# Designing a nanobody against a Pseudomonas NIPSNAP protein

How does a binder cover a surface where charged and oily side chains lie next to each other? Nonpolar groups generally benefit from burial, whereas a charge stripped of water needs a partner to compensate. This site on a NIPSNAP domain-containing protein from Pseudomonas poses that problem, mixing arginines and glutamates with aliphatic and aromatic residues across helices and strands.

Target sequence: MITCHVRYVIDPYQLTEFEAYAKAWLDIVERLGGTHHGYFLPSEGASNIAYCLFSFPSLADYESYRHIALTDPQSTALVESLVQKKFIVSYERSFLRPLLP

Starting nanobody (VHH) sequence: EVQLLESGGGEVQPGGSLRLSCAASGFTLSTYEMSWYRQAPGKQREWVSTILRDGSTLYAESVKGRFTISRDNAKNTLYLQMSSLRAEDTAVYYCATEVDRNGVLVPGLFAYWGQGTLVTVKP

Every structure and outcome described here comes from computational prediction, with nothing measured experimentally. Residues are numbered sequentially along each chain, without an antibody numbering scheme.

The starting nanobody, our first lead, meets the target with its binding loops (CDR1, CDR2 and CDR3) and part of its framework. Each design is made from the current lead and compared with it.

## 1. Phe110Glu

What happens when a CDR3 aromatic ring becomes an acid? With Phe110Glu, the modelled interface holds steady, and the lead is kept.

Phe110 rests against target Arg66, and glutamate adds a salt bridge to that contact. However, binder Glu33 loses its bridge to Arg66, and binder Glu98 loses its bridges to target Arg66 and Arg93. The new pairing may simply displace existing ones.

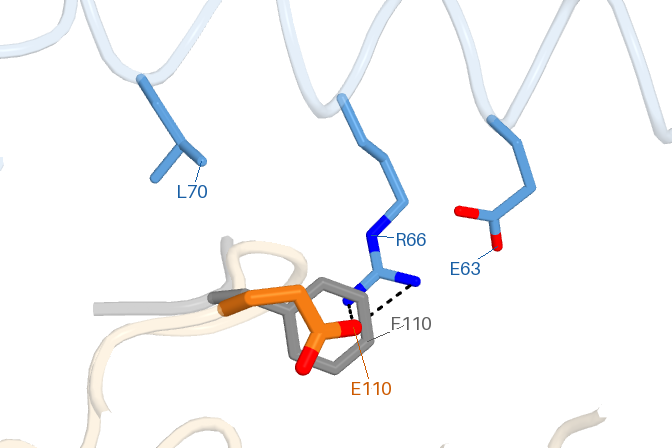
Phe110Glu beside target Glu63, Arg66 and Leu70, with the old side chain gray, the new one orange and target residues blue. Dashes in these pictures mark polar contacts in a single prediction; the text goes by what most predictions agree on, which may be fewer bonds.

## 2. Leu105Gln

How does a polar amide fare in place of a CDR3 leucine? Leu105Gln leaves the modelled interface about the same and is not adopted.

Like leucine, glutamine lies against target Ser90 and Tyr91, and it adds a hydrogen bond to the Tyr91 backbone. That bond may only repay the cost of removing water from the amide.

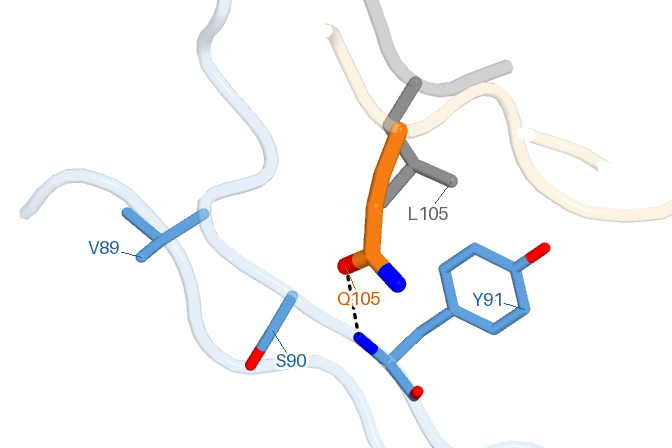
Leu105Gln with target Val89, Ser90 and Tyr91.

## 3. Pro107Trp

What does a large aromatic side chain do at CDR3 position 107? The modelled interface deteriorates with Pro107Trp, so proline stays.

Pro107 sits against target Ile88 and Tyr91. Tryptophan cannot be placed reliably, leaving its contacts unknown. It may be too bulky, or the loop may depend on proline's restricted backbone.

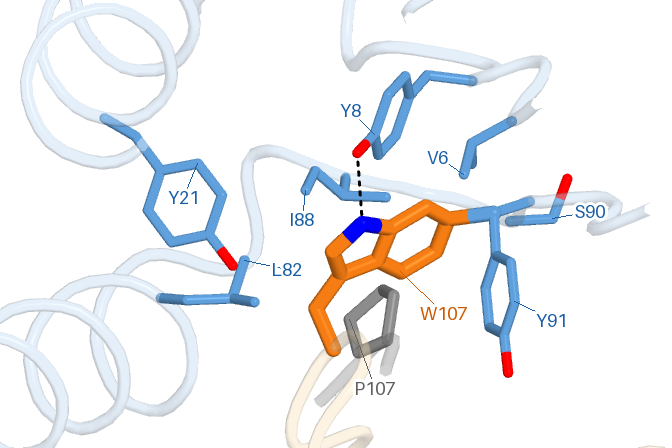
Pro107Trp among target residues including Tyr8, Tyr21, Ile88 and Tyr91.

## 4. Pro107Ile

And an aliphatic side chain at the same position? Pro107Ile also makes the modelled interface deteriorate and is discarded.

Isoleucine could in principle suit proline's neighbours, target Ile88 and Tyr91, but no dependable arrangement emerges. Nonpolar character alone seems insufficient, which points to proline's compact ring or its effect on loop shape.

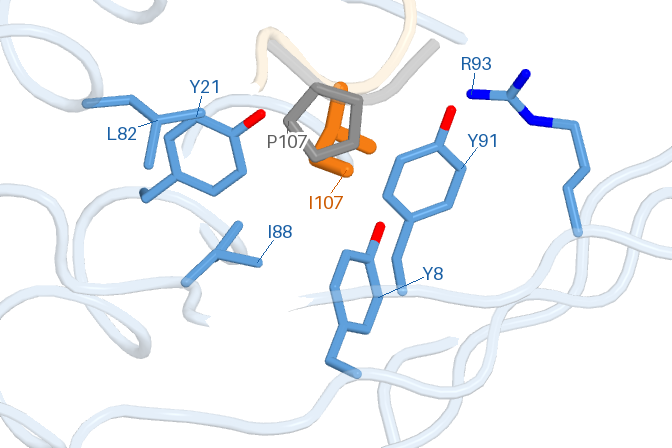
Pro107Ile with target Tyr8, Leu82, Ile88 and Tyr91.

## 5. Leu58Ile and Gly108Lys

What follows from combining Leu58Ile in CDR2 with Gly108Lys in CDR3? The modelled interface deteriorates, and neither change is kept.

In the current lead, Leu58 touches target Leu59, and the Gly108 backbone hydrogen-bonds to target Arg66. The new contacts are uncertain. Lysine near an arginine could be repelled, but its effect cannot be separated from that of isoleucine.

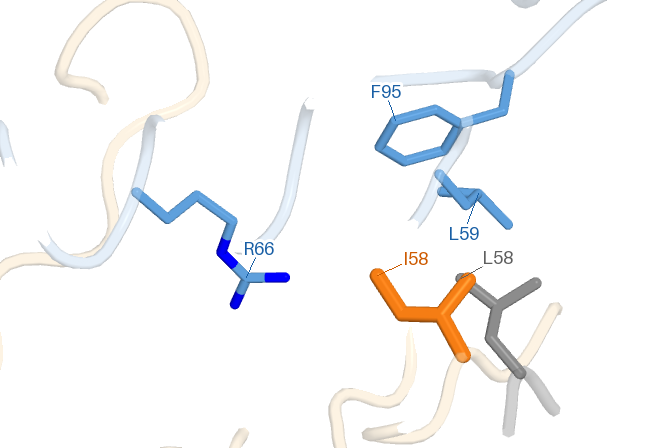
Leu58Ile beside target Leu59, Arg66 and Phe95.

## 6. Thr50Val and Val104Phe

How does the site respond to Thr50Val in CDR2 plus Val104Phe in CDR3? The modelled interface is essentially unchanged, so the lead stands.

Binder position 50 only grazes the target with either side chain. Phe104 meets the same target residues as valine, Val83 and Lys86, so the extra nonpolar surface apparently finds little new to cover.

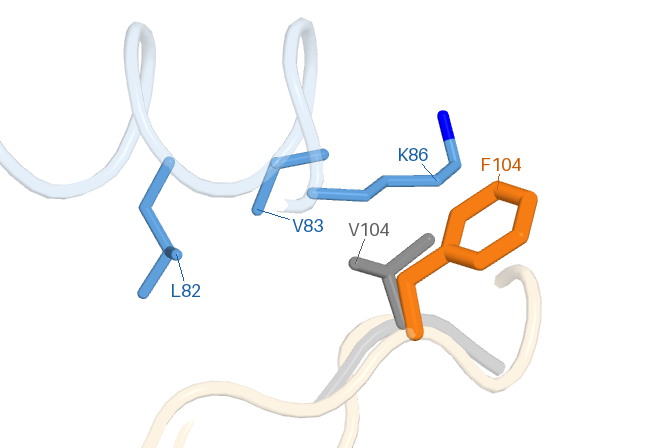
Val104Phe with target Leu82, Val83 and Lys86.

## 7. Gly108Asp

What if the CDR3 glycine at 108 gains an acidic side chain? Gly108Asp makes little difference to the modelled interface, and glycine remains.

Glycine's backbone hydrogen bond to target Arg66 gives way to hydrogen bonds with target Tyr8 and Tyr21, along with packing against those rings and Trp25. There is evidently room for a side chain, but the cost of burying a charge may cancel the added contacts.

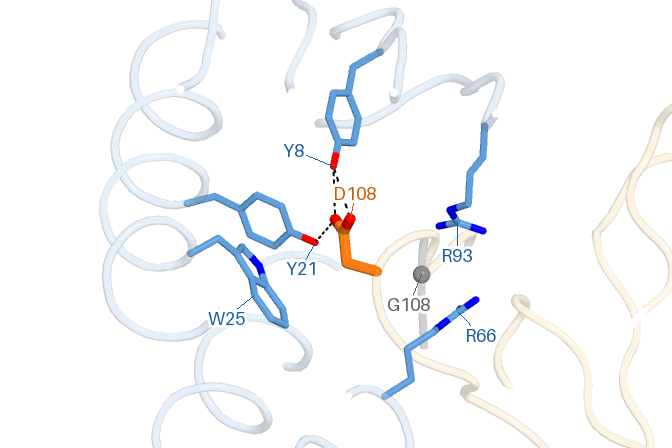
Gly108Asp among target Tyr8, Tyr21, Trp25, Arg66 and Arg93.

## 8. Leu58Ile and Glu98Arg

What comes of pairing Leu58Ile with the CDR3 charge reversal Glu98Arg? The modelled interface deteriorates sharply, and both are dropped.

Binder Glu98 forms salt bridges with target Arg66 and Arg93 and hydrogen-bonds to target Tyr91. The variant has no trustworthy pose, but arginine would bring positive charge to an already positive patch. Repulsion is a likely cause, although the change beside target Leu59 may contribute.

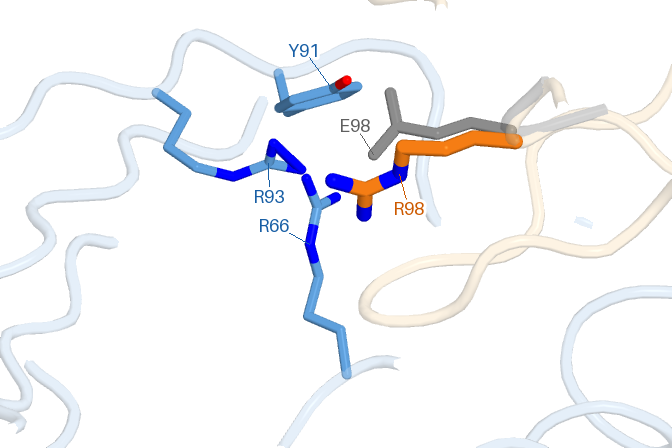
Glu98Arg, overlaid on the earlier design's pose, with target Arg66, Tyr91 and Arg93.

## 9. Glu33Asp and Glu98Leu

What if Glu33Asp shortens a CDR1 acid while Glu98Leu makes a CDR3 acid nonpolar? A large deterioration of the modelled interface follows, and the lead is retained.

Both binder glutamates pair with target Arg66 and Arg93. Aspartate has less reach and leucine has no charge, so the arginines may be left without partners. Neither replacement is placed with confidence, and their individual effects are unknown.

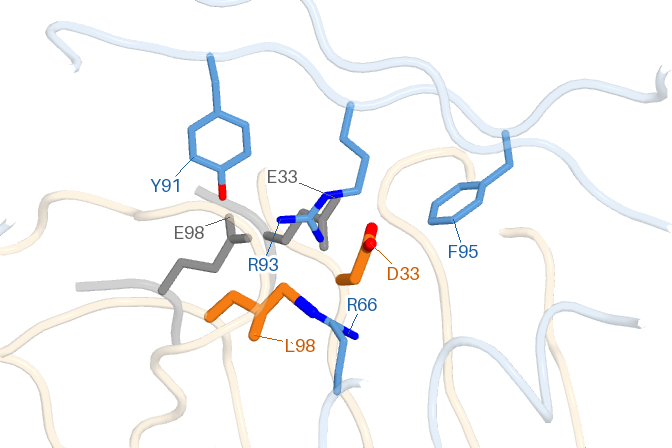
Glu98Leu and Glu33Asp with target Arg66, Tyr91, Arg93 and Phe95.

## 10. Val106Ile

What does one more carbon do at CDR3 position 106? Val106Ile leaves the modelled interface much as it was and is set aside.

Isoleucine keeps valine's contact with target Val79 and also reaches Val83. Meanwhile, binder Asp100 loses target Val83 and binder Leu109 loses target Leu70, suggesting that packing is merely redistributed.

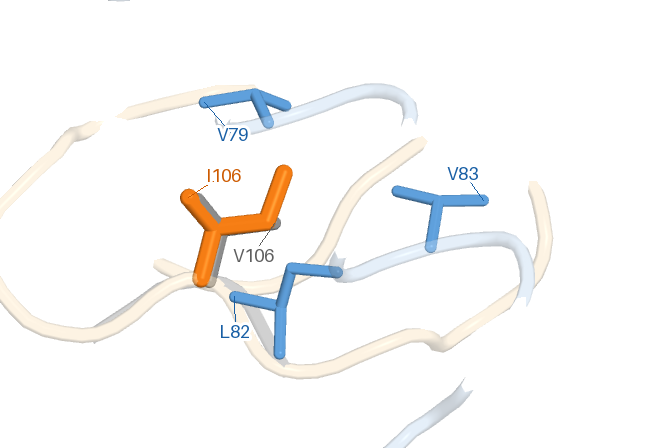
Val106Ile beside target Val79, Leu82 and Val83.

## 11. Leu109Val

How does a smaller nonpolar residue fare at CDR3 position 109? The modelled interface stays level with Leu109Val, and leucine is kept.

Leucine touches target Trp25 and Leu70, whereas valine touches target Val79. This nonpolar patch appears to accept more than one packing arrangement.

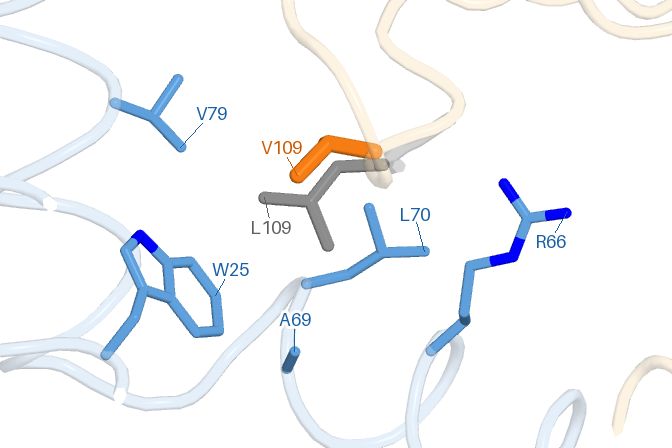
Leu109Val with target Trp25, Ala69, Leu70 and Val79.

## 12. Glu33Asp and Leu109Gly

What results when Glu33Asp accompanies Leu109Gly? Together they make the modelled interface deteriorate, so neither goes forward.

Glycine removes the side chain that met target Trp25 and Leu70 and can loosen the loop. Aspartate shortens the acid that reached target Arg66 and Arg93. Either could be responsible, and the predicted pose is too uncertain to show what replaces those contacts.

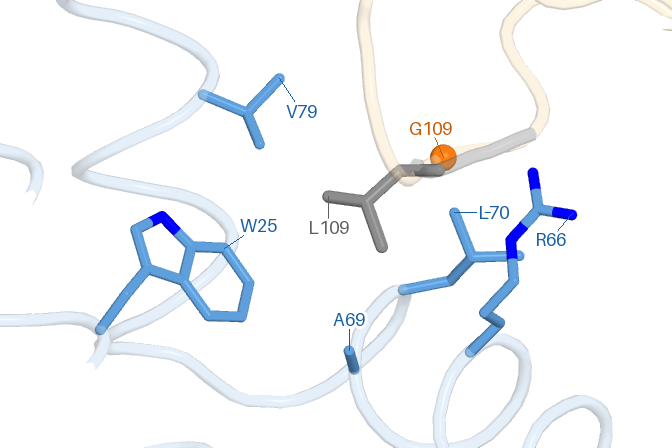
Leu109Gly with target Trp25, Arg66, Leu70 and Val79.

## 13. Leu105Pro

What happens when proline enters CDR3 at position 105? Leu105Pro improves the modelled interface, and this design becomes the current lead.

Proline keeps leucine's contact with target Tyr91 but gives up Ser90. Elsewhere, binder Arg53 gains packing against target Glu92, while some packing on target Val83 and Leu70 is lost. The contacts alone do not explain the gain. Proline may favor a suitable loop shape in a way that leucine and glutamine do not.

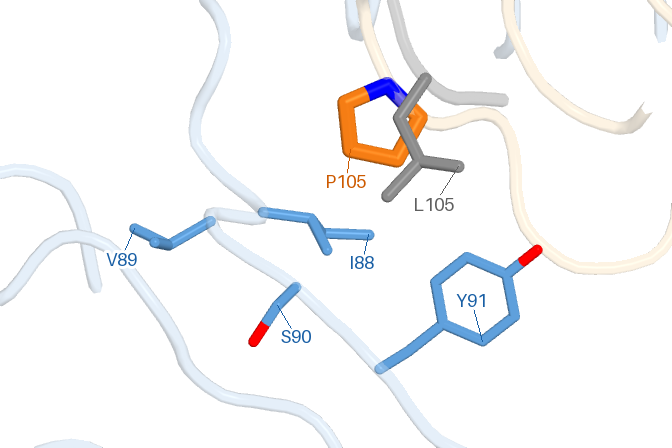
Leu105Pro alongside target Ile88, Val89, Ser90 and Tyr91.

## 14. Leu109Glu

How does an acid fare at binder position 109? With Leu109Glu, the modelled interface deteriorates severely, and the change is rejected.

In the current lead, Leu109 nestles against target Trp25, Ala69 and Val79. Glutamate's placement is unresolved, but none of these side chains could balance its charge. Since valine is tolerated, charge burial is a more plausible cause than a strict need for leucine.

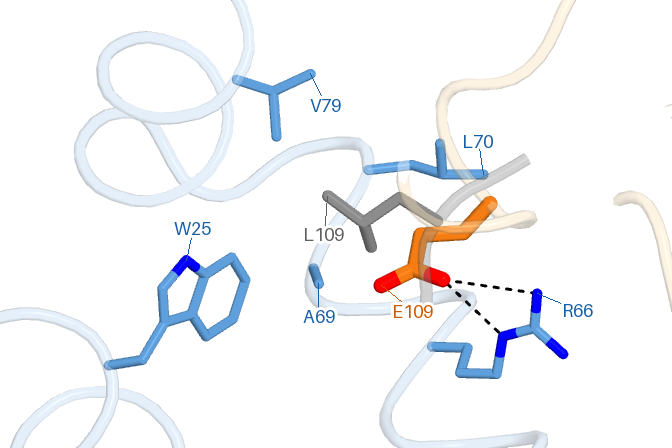
Leu109Glu among target Trp25, Ala69, Leu70 and Val79.

## 15. Phe110Gln

What does a neutral amide do at binder position 110? The modelled interface improves with Phe110Gln, which joins Pro105 in the current lead.

Phenylalanine leans on target Arg66, while glutamine only brushes Arg66 and Leu70, so direct contacts offer no clear explanation. Perhaps a polar group suits this spot better than a ring, provided it does not compete for the arginine as glutamate appears to.

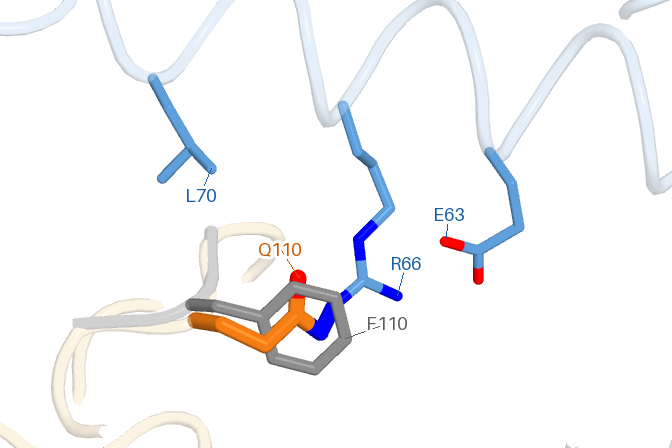
Phe110Gln beside target Glu63, Arg66 and Leu70.

## 16. Arg53Tyr and Leu109Phe

What is the effect of adding aromatic rings through Arg53Tyr in CDR2 and Leu109Phe in CDR3? The pair improves the modelled interface, and both enter the current lead.

Arg53 hydrogen-bonds to the backbone of target Tyr91 and touches Glu92. Tyrosine gives up that bond and lies against target Glu92 and Arg93. Phe109 keeps leucine's latest partners, target Ala69 and Leu70, and adds Val79. Binder Gln110 also settles against target Arg66. Fuller nonpolar packing and less positive charge near Arg93 could each help, but neither change is tested alone.

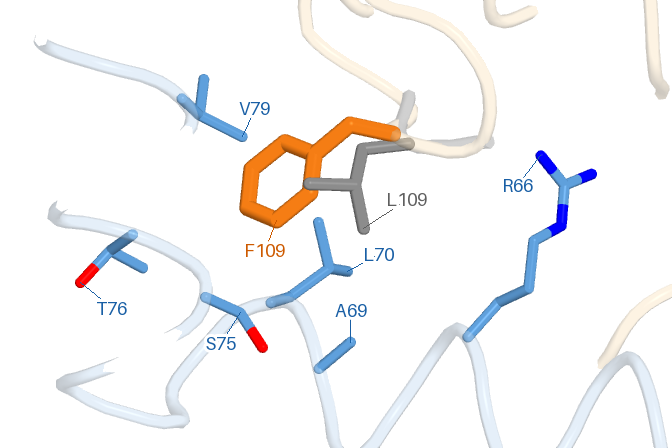
Leu109Phe with target Ala69, Leu70, Ser75, Thr76 and Val79.

## 17. Pro107Leu

With the surrounding loop altered, how does leucine fare at 107? Pro107Leu causes the modelled interface to deteriorate greatly, so proline is retained.

Pro107 now fits against target Tyr8, Ile88 and Tyr91, while the leucine variant yields no reliable pose. As with tryptophan and isoleucine, the loss of proline's shape or backbone constraint is a reasonable explanation.

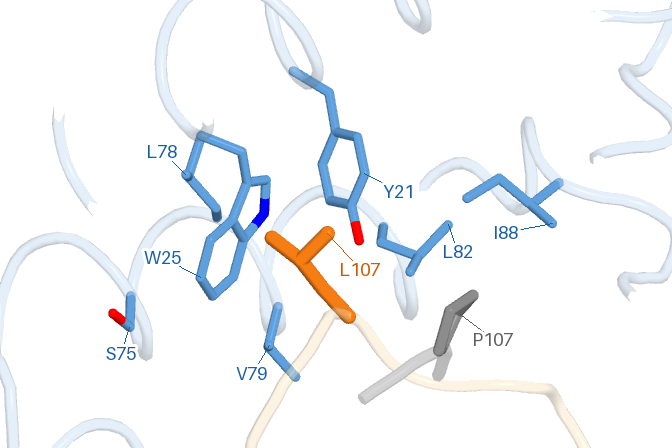
Pro107Leu, overlaid on the earlier design's pose, with target residues including Tyr21, Trp25, Leu82 and Ile88.

## 18. Asp54Asn and Leu58Tyr

What do Asp54Asn and Leu58Tyr do together in CDR2? The modelled interface deteriorates, leaving the current lead in place.

Neither residue at binder position 54 makes a consistent target contact. Leu58 touches target Leu59 and Phe95, but tyrosine keeps only Leu59. Binder framework residue Tyr37 loses its hydrogen bonds to target Glu63 and Arg66, and binder Glu33 comes near the like-charged Glu63. These disturbances may outweigh new CDR3 packing against target Thr76 and Leu82.

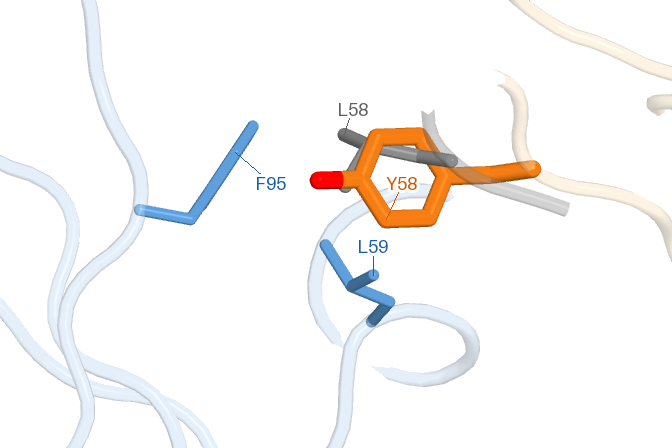
Leu58Tyr beside target Leu59 and Phe95.

## 19. Leu58Phe

What does phenylalanine alone do at binder position 58? Under Leu58Phe the modelled interface deteriorates, and leucine stays.

The ring preserves contact with target Leu59 and Phe95. Yet binder Tyr37 again loses its hydrogen bond to target Arg66, and binder Glu33 again approaches target Glu63. The recurrence suggests that an aromatic ring here disturbs the nearby polar network.

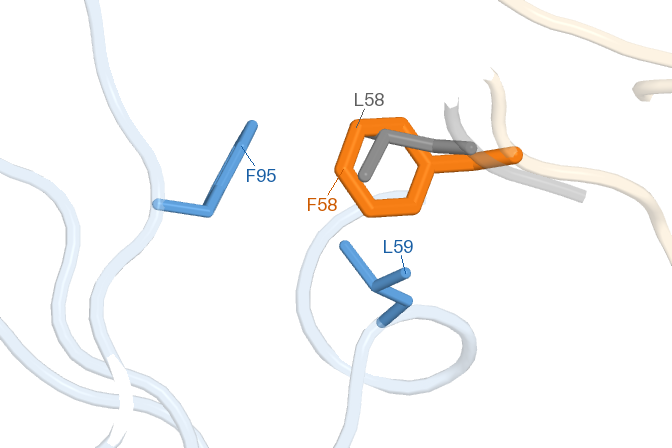
Leu58Phe beside target Leu59 and Phe95.

## What this target wants from a binder

The best design overall is design 16, carrying Arg53Tyr, Leu105Pro, Leu109Phe and Phe110Gln. Its modelled interface is greatly improved over the start and is predicted with confidence.

Final sequence: EVQLLESGGGEVQPGGSLRLSCAASGFTLSTYEMSWYRQAPGKQREWVSTILYDGSTLYAESVKGRFTISRDNAKNTLYLQMSSLRAEDTAVYYCATEVDRNGVPVPGFQAYWGQGTLVTVKP

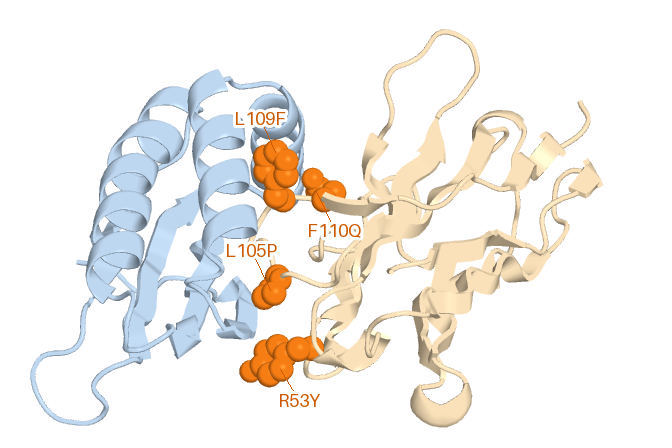
The whole final complex, with the target pale blue, the binder pale orange and side chains that differ from the start as orange spheres.

The predictions favor glutamates at binder positions 33 and 98 to pair with target Arg66 and Arg93, supported by binder Tyr37 hydrogen-bonding to target Glu63 and Arg66. Beside this network, binder Trp47, Leu52 and Leu58 cover target Leu59 and Phe95, with leucine preferred to an aromatic ring at 58.

In CDR3, they favor prolines at 105 and 107 against target Tyr91, a neutral glutamine at 110, and a nonpolar residue at 109 facing target Ala69, Leu70 and Val79. Binder Phe109 and Tyr53 are supported as a pair.

The predictions argue against replacing Pro107, putting an acid at 109, or making combined changes that shorten or remove the central glutamates. An extra salt bridge or hydrogen bond is no guarantee of better predicted binding: the designs that advance preserve the charged core and adjust the loops around it.